# Mutating a nanobody against a DUF167 domain-containing protein

The target is a DUF167 domain-containing protein, with this sequence: MKEVIKVIVKPNASKFAIKKKDNYYIVSVKSVAENGKANMELIRELRKFFGRRVRIIRGVKSRKKIIEIS

The starting nanobody, numbered sequentially along its chain, is: DVQLQESGGGLVQAGGSLRLSCAASGSISSLQPIGWWRQAPGKEREFVARIIFGSDIKLADSVKGRFTISIDSAENTLALQMNRLKPEDTAVYYCFAYRGDSYWGQGTQVTVSS

Computed backbone of the complex, before any changes:
């Protein structure tokens, strides 16, 4: 079973945080938005949060991402 | 430092019901997501149900209409009510919680006989 969510990423934050809105998540990551660092932290932390496989399916270079959870 | 312990598993005939409980060592209201996963012999562990922020509930398609997930704040437990059980629901059921990291229980066996 696969789940798809929308995420808005805020890089270079003082700490990691996840906020759930009606239709999307706001995720603050500590990493800068350079060389894929924010994306790597996002995937790692979302895997912990959901307890499932996580990958970015759209928006690799955008703050607005579509995430597949399987 | 979060410890989770499942209980309520057992053997039940198809069509029957079972209620699983998961006790948490800390305040369960601080654990989100919190939920249930299962693993049948020879299969990968699969998602069953979870709660985010006490009210955002999701169930796997295979259990919708049959299973209900809830939190009992007074008992500090997560529950899974399983109705109209099928042989394919046979699995070890795991409690899952997140608080900065993932935490898993040791599992409780549910066996549904035909």

Every structure and binding outcome here comes from computation, and none from experiment.

## CDR3 and CDR2 along the target helix

Step 1 makes Y98L in the binder's CDR3, and computed binding goes down sharply. In the starting design, which remains the baseline, Y98 rests against the target's helical residues K48 and F49. With leucine, the nanobody can no longer be placed reliably on the target. Leucine is hydrophobic but has neither a flat ring nor a hydroxyl, so greasiness alone appears insufficient here.

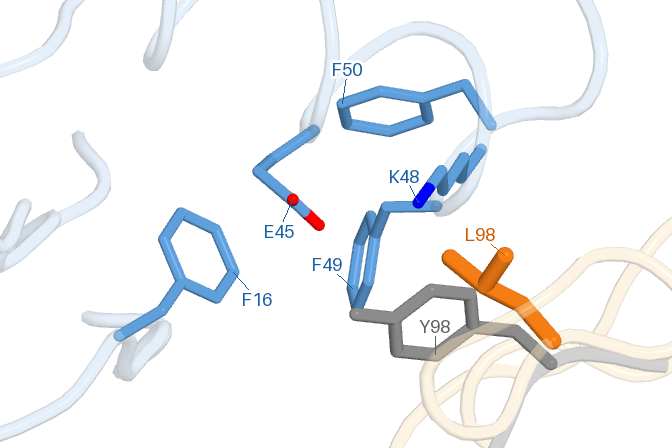
Y98L overlaid on the baseline pose, with the old side chain in gray, the new one in orange and target F16, E45, K48, F49 and F50 in blue. In every panel, a dashed line is a polar contact in that particular model; a bond that most other predictions lack is treated as absent in the text.

Step 2, D101W in CDR3, ranks worse and is dropped. The aspartate only grazes target K48, whereas tryptophan lies against it. The added contact may not make up for losing a negative charge near a lysine.

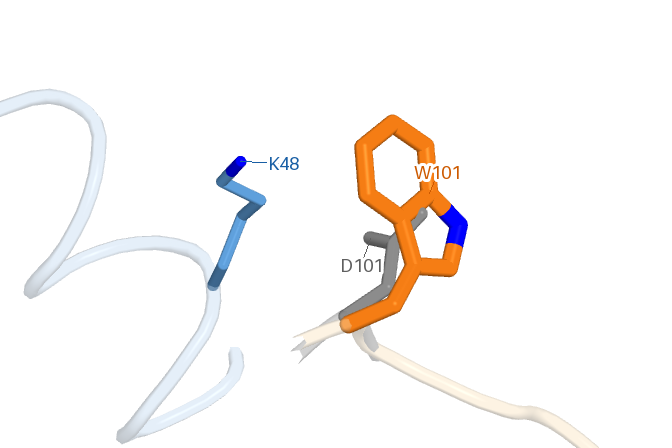
D101W beside target K48.

Step 3, I52L in CDR2, is predicted to be neutral, so isoleucine stays. Leucine keeps the contact with target F49 and also reaches the strand residues K20 and Y25, but binder R50 loses its salt bridge to target E3. The gain and loss may cancel.

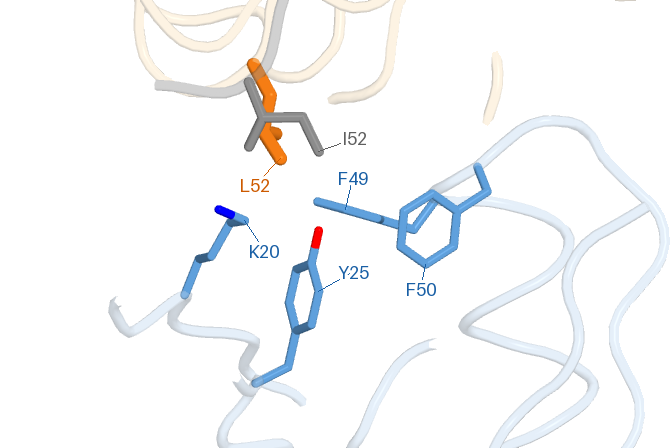
I52L among target K20, Y25, F49 and F50.

Step 4 tries Y98E, and the predicted effect is strongly negative. The binding geometry becomes uncertain, and the mutation is discarded. Glutamate could in principle pair with target K48, but a charged group is probably a poor substitute for a ring against target F49.

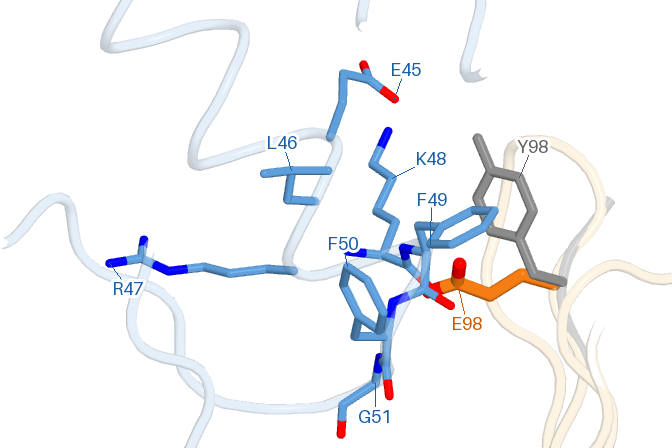
Y98E superimposed on the baseline pose, with target residues E45 through G51.

Step 5, Y98N, ranks far worse and leaves the baseline unchanged. No dependable pose emerges with asparagine, which is polar but uncharged. The common problem therefore seems to be losing tyrosine's fit against target K48 and F49, whatever the replacement's charge.

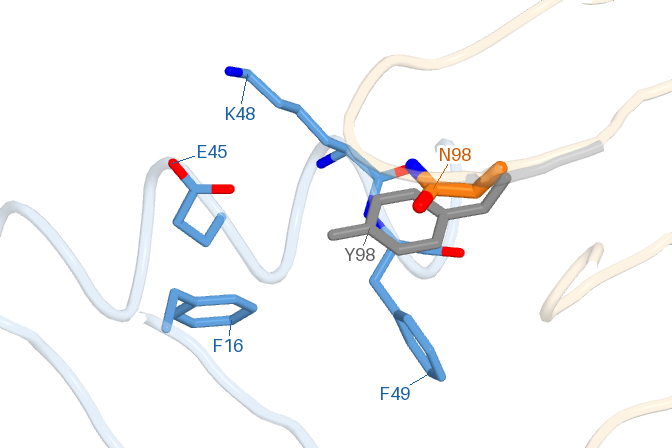
Y98N placed on the baseline pose near target F16, E45, K48 and F49.

## CDR1 and the residues around target F49

Step 6 combines S29N and I34V in CDR1, and the predicted effect is positive. Both enter the baseline. Neither position touches the target consistently, before or after, so the contacts do not explain the gain, and neither mutation can be credited alone.

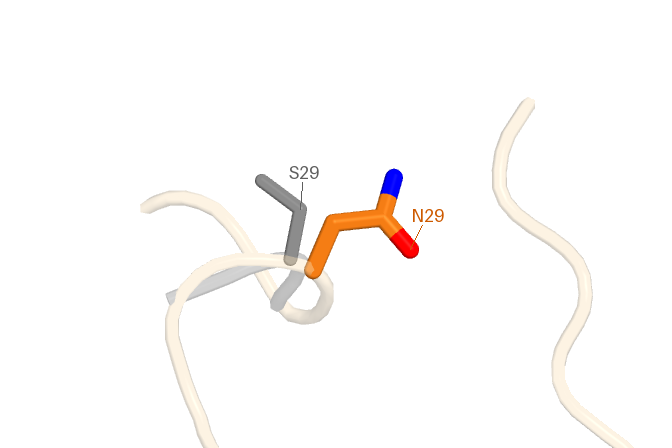
S29N, with no target residue near enough to show.

Step 7 pairs S55H in CDR2 with Y98S, and computed binding falls steeply. Binder S55 has no persistent target contact to lose, while serine at 98 removes the ring lying against target K48 and F49. The pose becomes unreliable, and both mutations are dropped. Earlier steps make Y98S the likelier cause, though it is not isolated here.

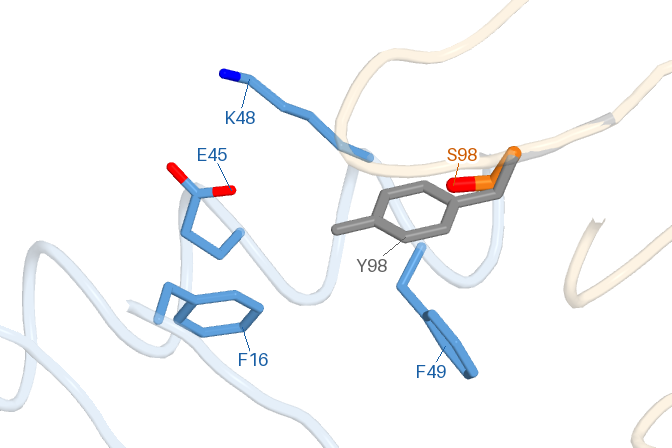
Y98S overlaid on the baseline pose near target F16, E45, K48 and F49.

Step 8, Q32S in CDR1, is predicted to strengthen binding and joins the baseline. Glutamine and serine both merely brush target F49. A smaller side chain might let the loop settle more easily, but the contacts show no clear reason.

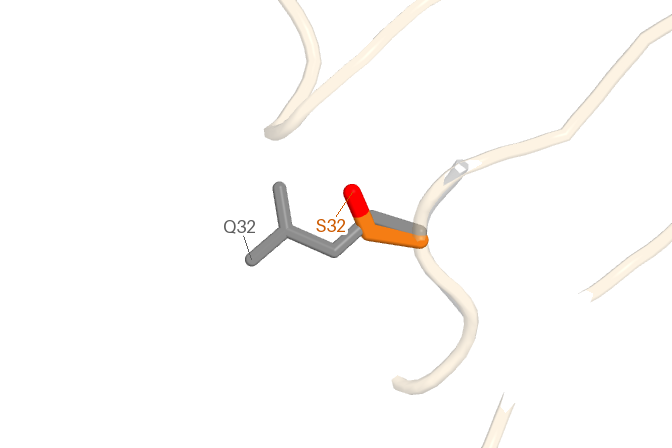
Q32S, with no target residue within drawing range.

Step 9 introduces I52T with Y98R and is predicted to be strongly deleterious. In the baseline, I52 touches target F49 and F50, and Y98 touches target K48 and F49. The variant has no trustworthy pose and is set aside. Both mutations bring polarity to an aromatic patch, and arginine may also repel the target's lysine, but their effects cannot be separated.

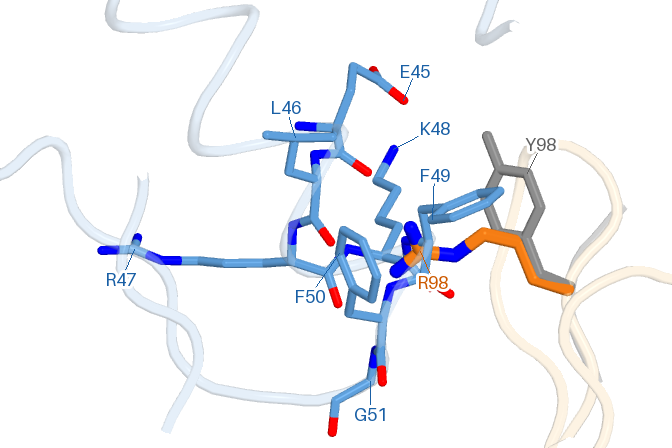
Y98R superimposed on the baseline pose, with target residues E45 through G51.

Step 10, Y98A with G100Y, ranks far worse, and neither is kept. Binder G100 only skims target E45 and K48, and the variant cannot be positioned with confidence. A tyrosine two places along CDR3 apparently cannot stand in for the one against target K48 and F49, and replacing a flexible glycine may have its own cost.

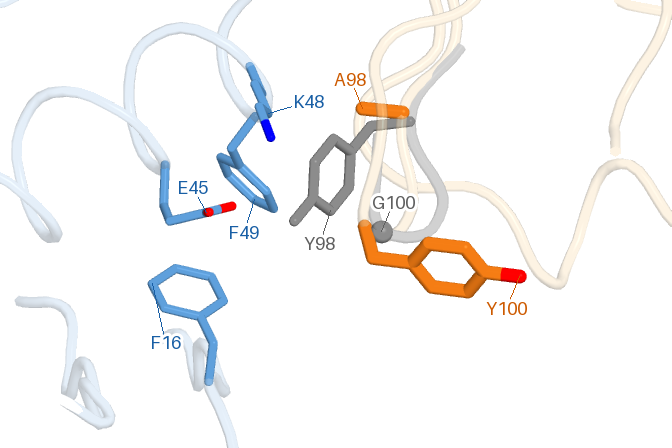
G100Y and Y98A placed on the baseline pose near target F16, E45, K48 and F49.

Step 11 makes P33L in CDR1, and computed binding goes up, giving a new baseline. Proline touches target F49, while leucine reaches both F49 and F50. Binder S32 and F96 also gain contact with target F49, and framework residue W37 gains a hydrogen bond to the backbone of target G51. The longer hydrophobic side chain plausibly fills space beside the two rings and helps its neighbours seat.

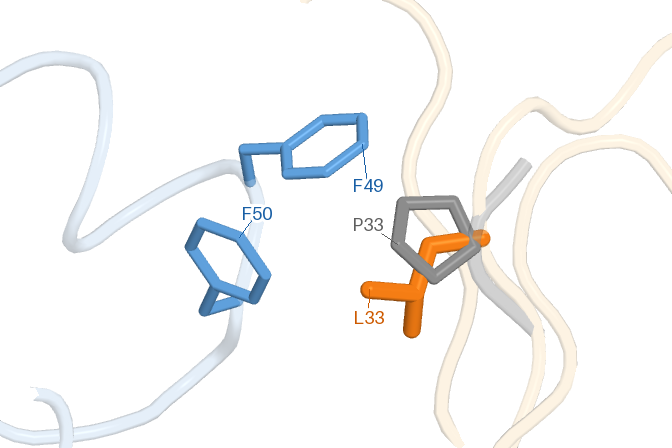
P33L beside target F49 and F50.

Step 12 combines I52F and Y98F, with a strongly negative predicted effect. One puts a bulky ring where isoleucine meets target F49 and F50, and the other removes the hydroxyl from the ring against target K48 and F49. No reliable pose results, and the baseline stands. Crowding, the missing hydroxyl or both could be responsible.

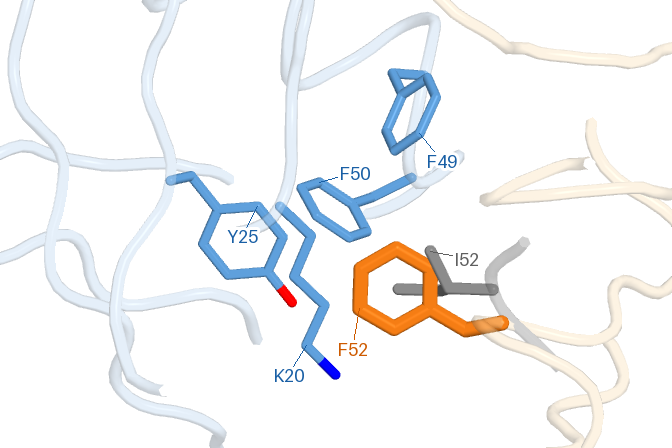
I52F among target K20, Y25, F49 and F50.

Step 13, I52L with F96Y in CDR3, is predicted to weaken binding and is not carried forward. Binder L52 trades target F50 for K20 and Y25 while keeping F49. Binder Y96 still touches target G51 and hydrogen-bonds to the backbone of K48, but leaves F49 and F50. Although binder F53 picks up target I18 and F49, poorer coverage of the aromatic pair may outweigh the gains. I52L alone is neutral only on an earlier baseline, so F96Y cannot take all the blame.

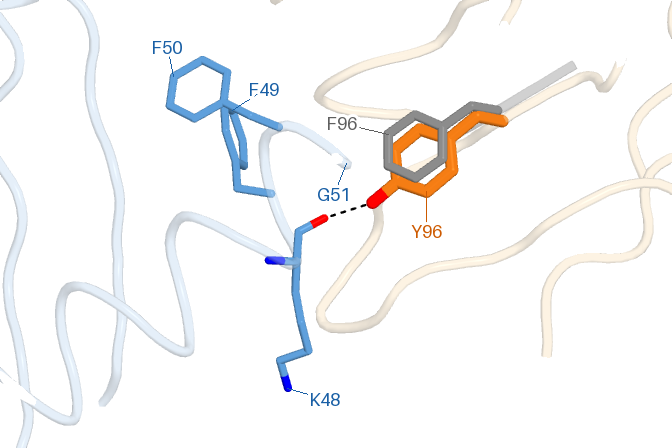
F96Y with target K48, F49, F50 and G51.

## The target's charged residues and N-terminus

Step 14, K58G in CDR2, leaves computed binding about level and is not adopted. The lysine lies against target M1 and E3. Glycine gives up those contacts, while binder F53 gains one with target F49. Either the lysine contributes little or the new contact compensates.

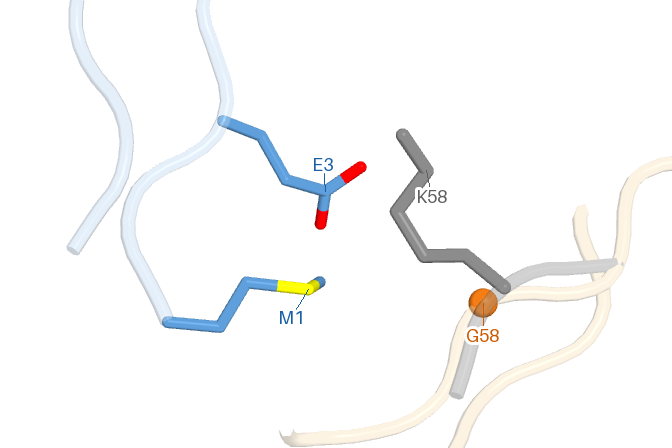
K58G near target M1 and E3.

Step 15, D101E, is predicted to be neutral, so aspartate stays. The longer glutamate turns a glancing contact with target K48 into a salt bridge, but binder S32 loses its packing against target F49. Exposed salt bridges often add little because water already solvates both charges, which may apply here.

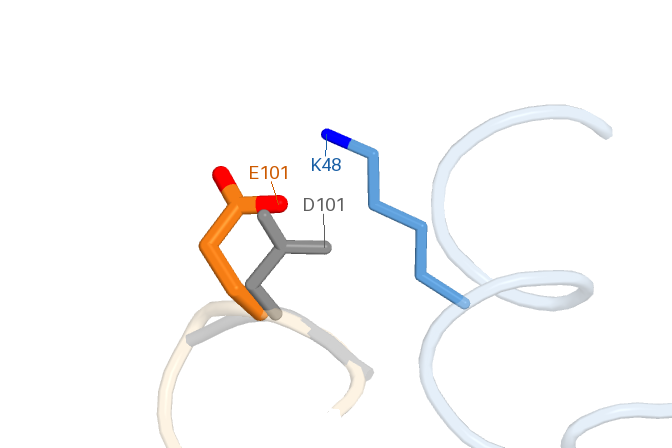
D101E beside target K48.

Step 16 makes F53D in CDR2, which ranks far worse and is discarded. The phenylalanine rests against target K20. Aspartate might seem a natural partner for lysine, yet the pose becomes uncertain. The ring probably offers something a short acid cannot, such as a broad surface for lysine's hydrocarbon stem.

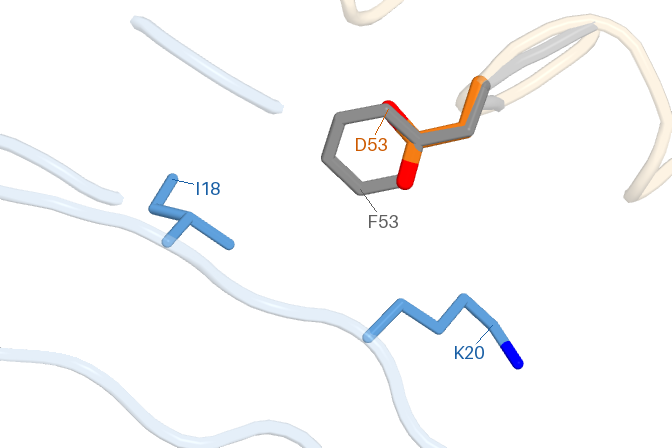
F53D overlaid on the baseline pose near target I18 and K20.

Step 17 pairs F53G with K58G, and computed binding goes down, so the baseline holds. The glycines give up the contacts with target K20, M1 and E3, and binder I52 gains target K20 while losing F49. Since K58G alone is neutral on this baseline, losing the ring at 53 is the likely cause. The milder penalty than with F53D suggests that aspartate brings an additional cost.

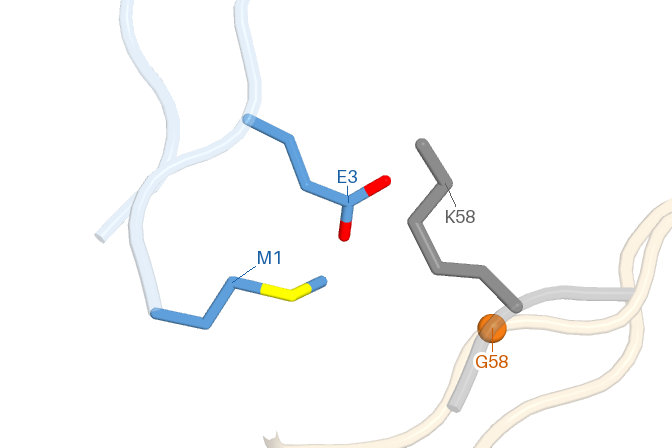
K58G shown with target M1 and E3.

Step 18, R50H in CDR2 with Y98H, is predicted to weaken binding greatly, and both are dropped. Binder H98 still meets target K48 and F49, but position 50 exchanges its salt bridge to target E3 for contact with target F50. In the framework, W37 loses target F50 and its hydrogen bond to G51, and F47 loses target M1. The disturbance spreads across the interface, and either mutation could drive it.

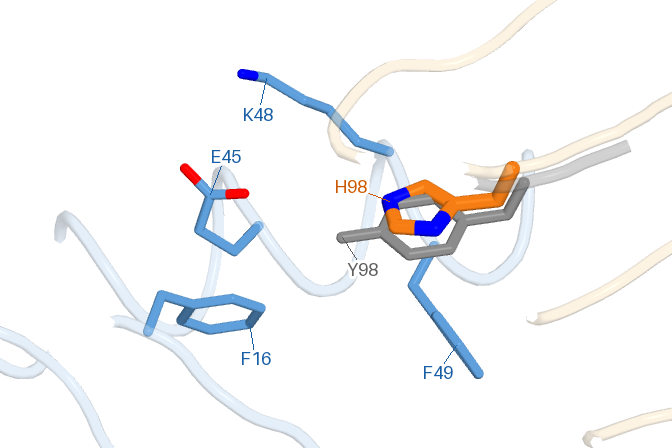
Y98H with target F16, E45, K48 and F49.

Step 19, L59N in CDR2, ranks about the same and is not kept. Both side chains make only marginal contact with target M1, which may be why swapping hydrophobic for polar matters so little.

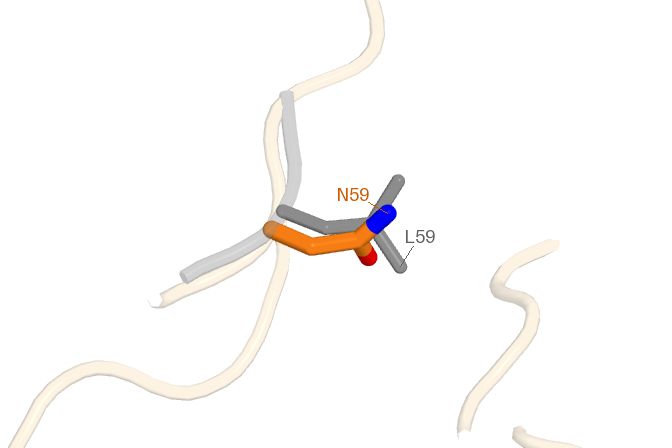
L59N, with no target residue close enough to appear.

## The whole interface

The best design is the baseline from step 11, carrying S29N, Q32S, P33L and I34V. It ranks far better than the start, and its interface is predicted with confidence.

Its sequence is: DVQLQESGGGLVQAGGSLRLSCAASGSINSLSLVGWWRQAPGKEREFVARIIFGSDIKLADSVKGRFTISIDSAENTLALQMNRLKPEDTAVYYCFAYRGDSYWGQGTQVTVSS

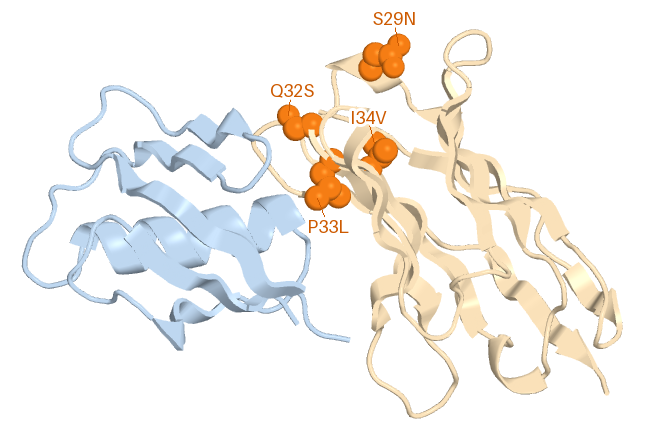
The final complex, with the target in pale blue, the binder in pale orange and the side chains that differ from the start as orange spheres.

The predictions favor a binder that covers target F49 and F50 with well-fitted hydrophobic side chains: leucine at 33, isoleucine at 52, phenylalanine at 96 and tyrosine at 98, which spans target K48 and F49. Every variant lacking that tyrosine ranks far worse, although its aromatic replacements appear only alongside other mutations. In CDR1, the predictions also favor a small serine at 32 and the N29 and V34 pair, for reasons the contacts leave open.

Around this core, the modelled binder meets target K20 with a ring at 53 and an aspartate at 56, and pairs R50 with target E3. Binder W37 and S102 hydrogen-bond to the target backbone at G51 and K48, respectively. In the framework, F47 lies against target M1 and R52, and E44 forms a salt bridge with target R53. Of these binder positions, only 53 is tested alone.

The changes to avoid, by these predictions, are removing the rings at 98 or 53 and replacing the acid at 101 with bulky tryptophan. Positions 58 and 59 look more forgiving. An extra salt bridge or hydrogen bond does not by itself ensure stronger computed binding, particularly when it comes with lost packing against target F49 or F50.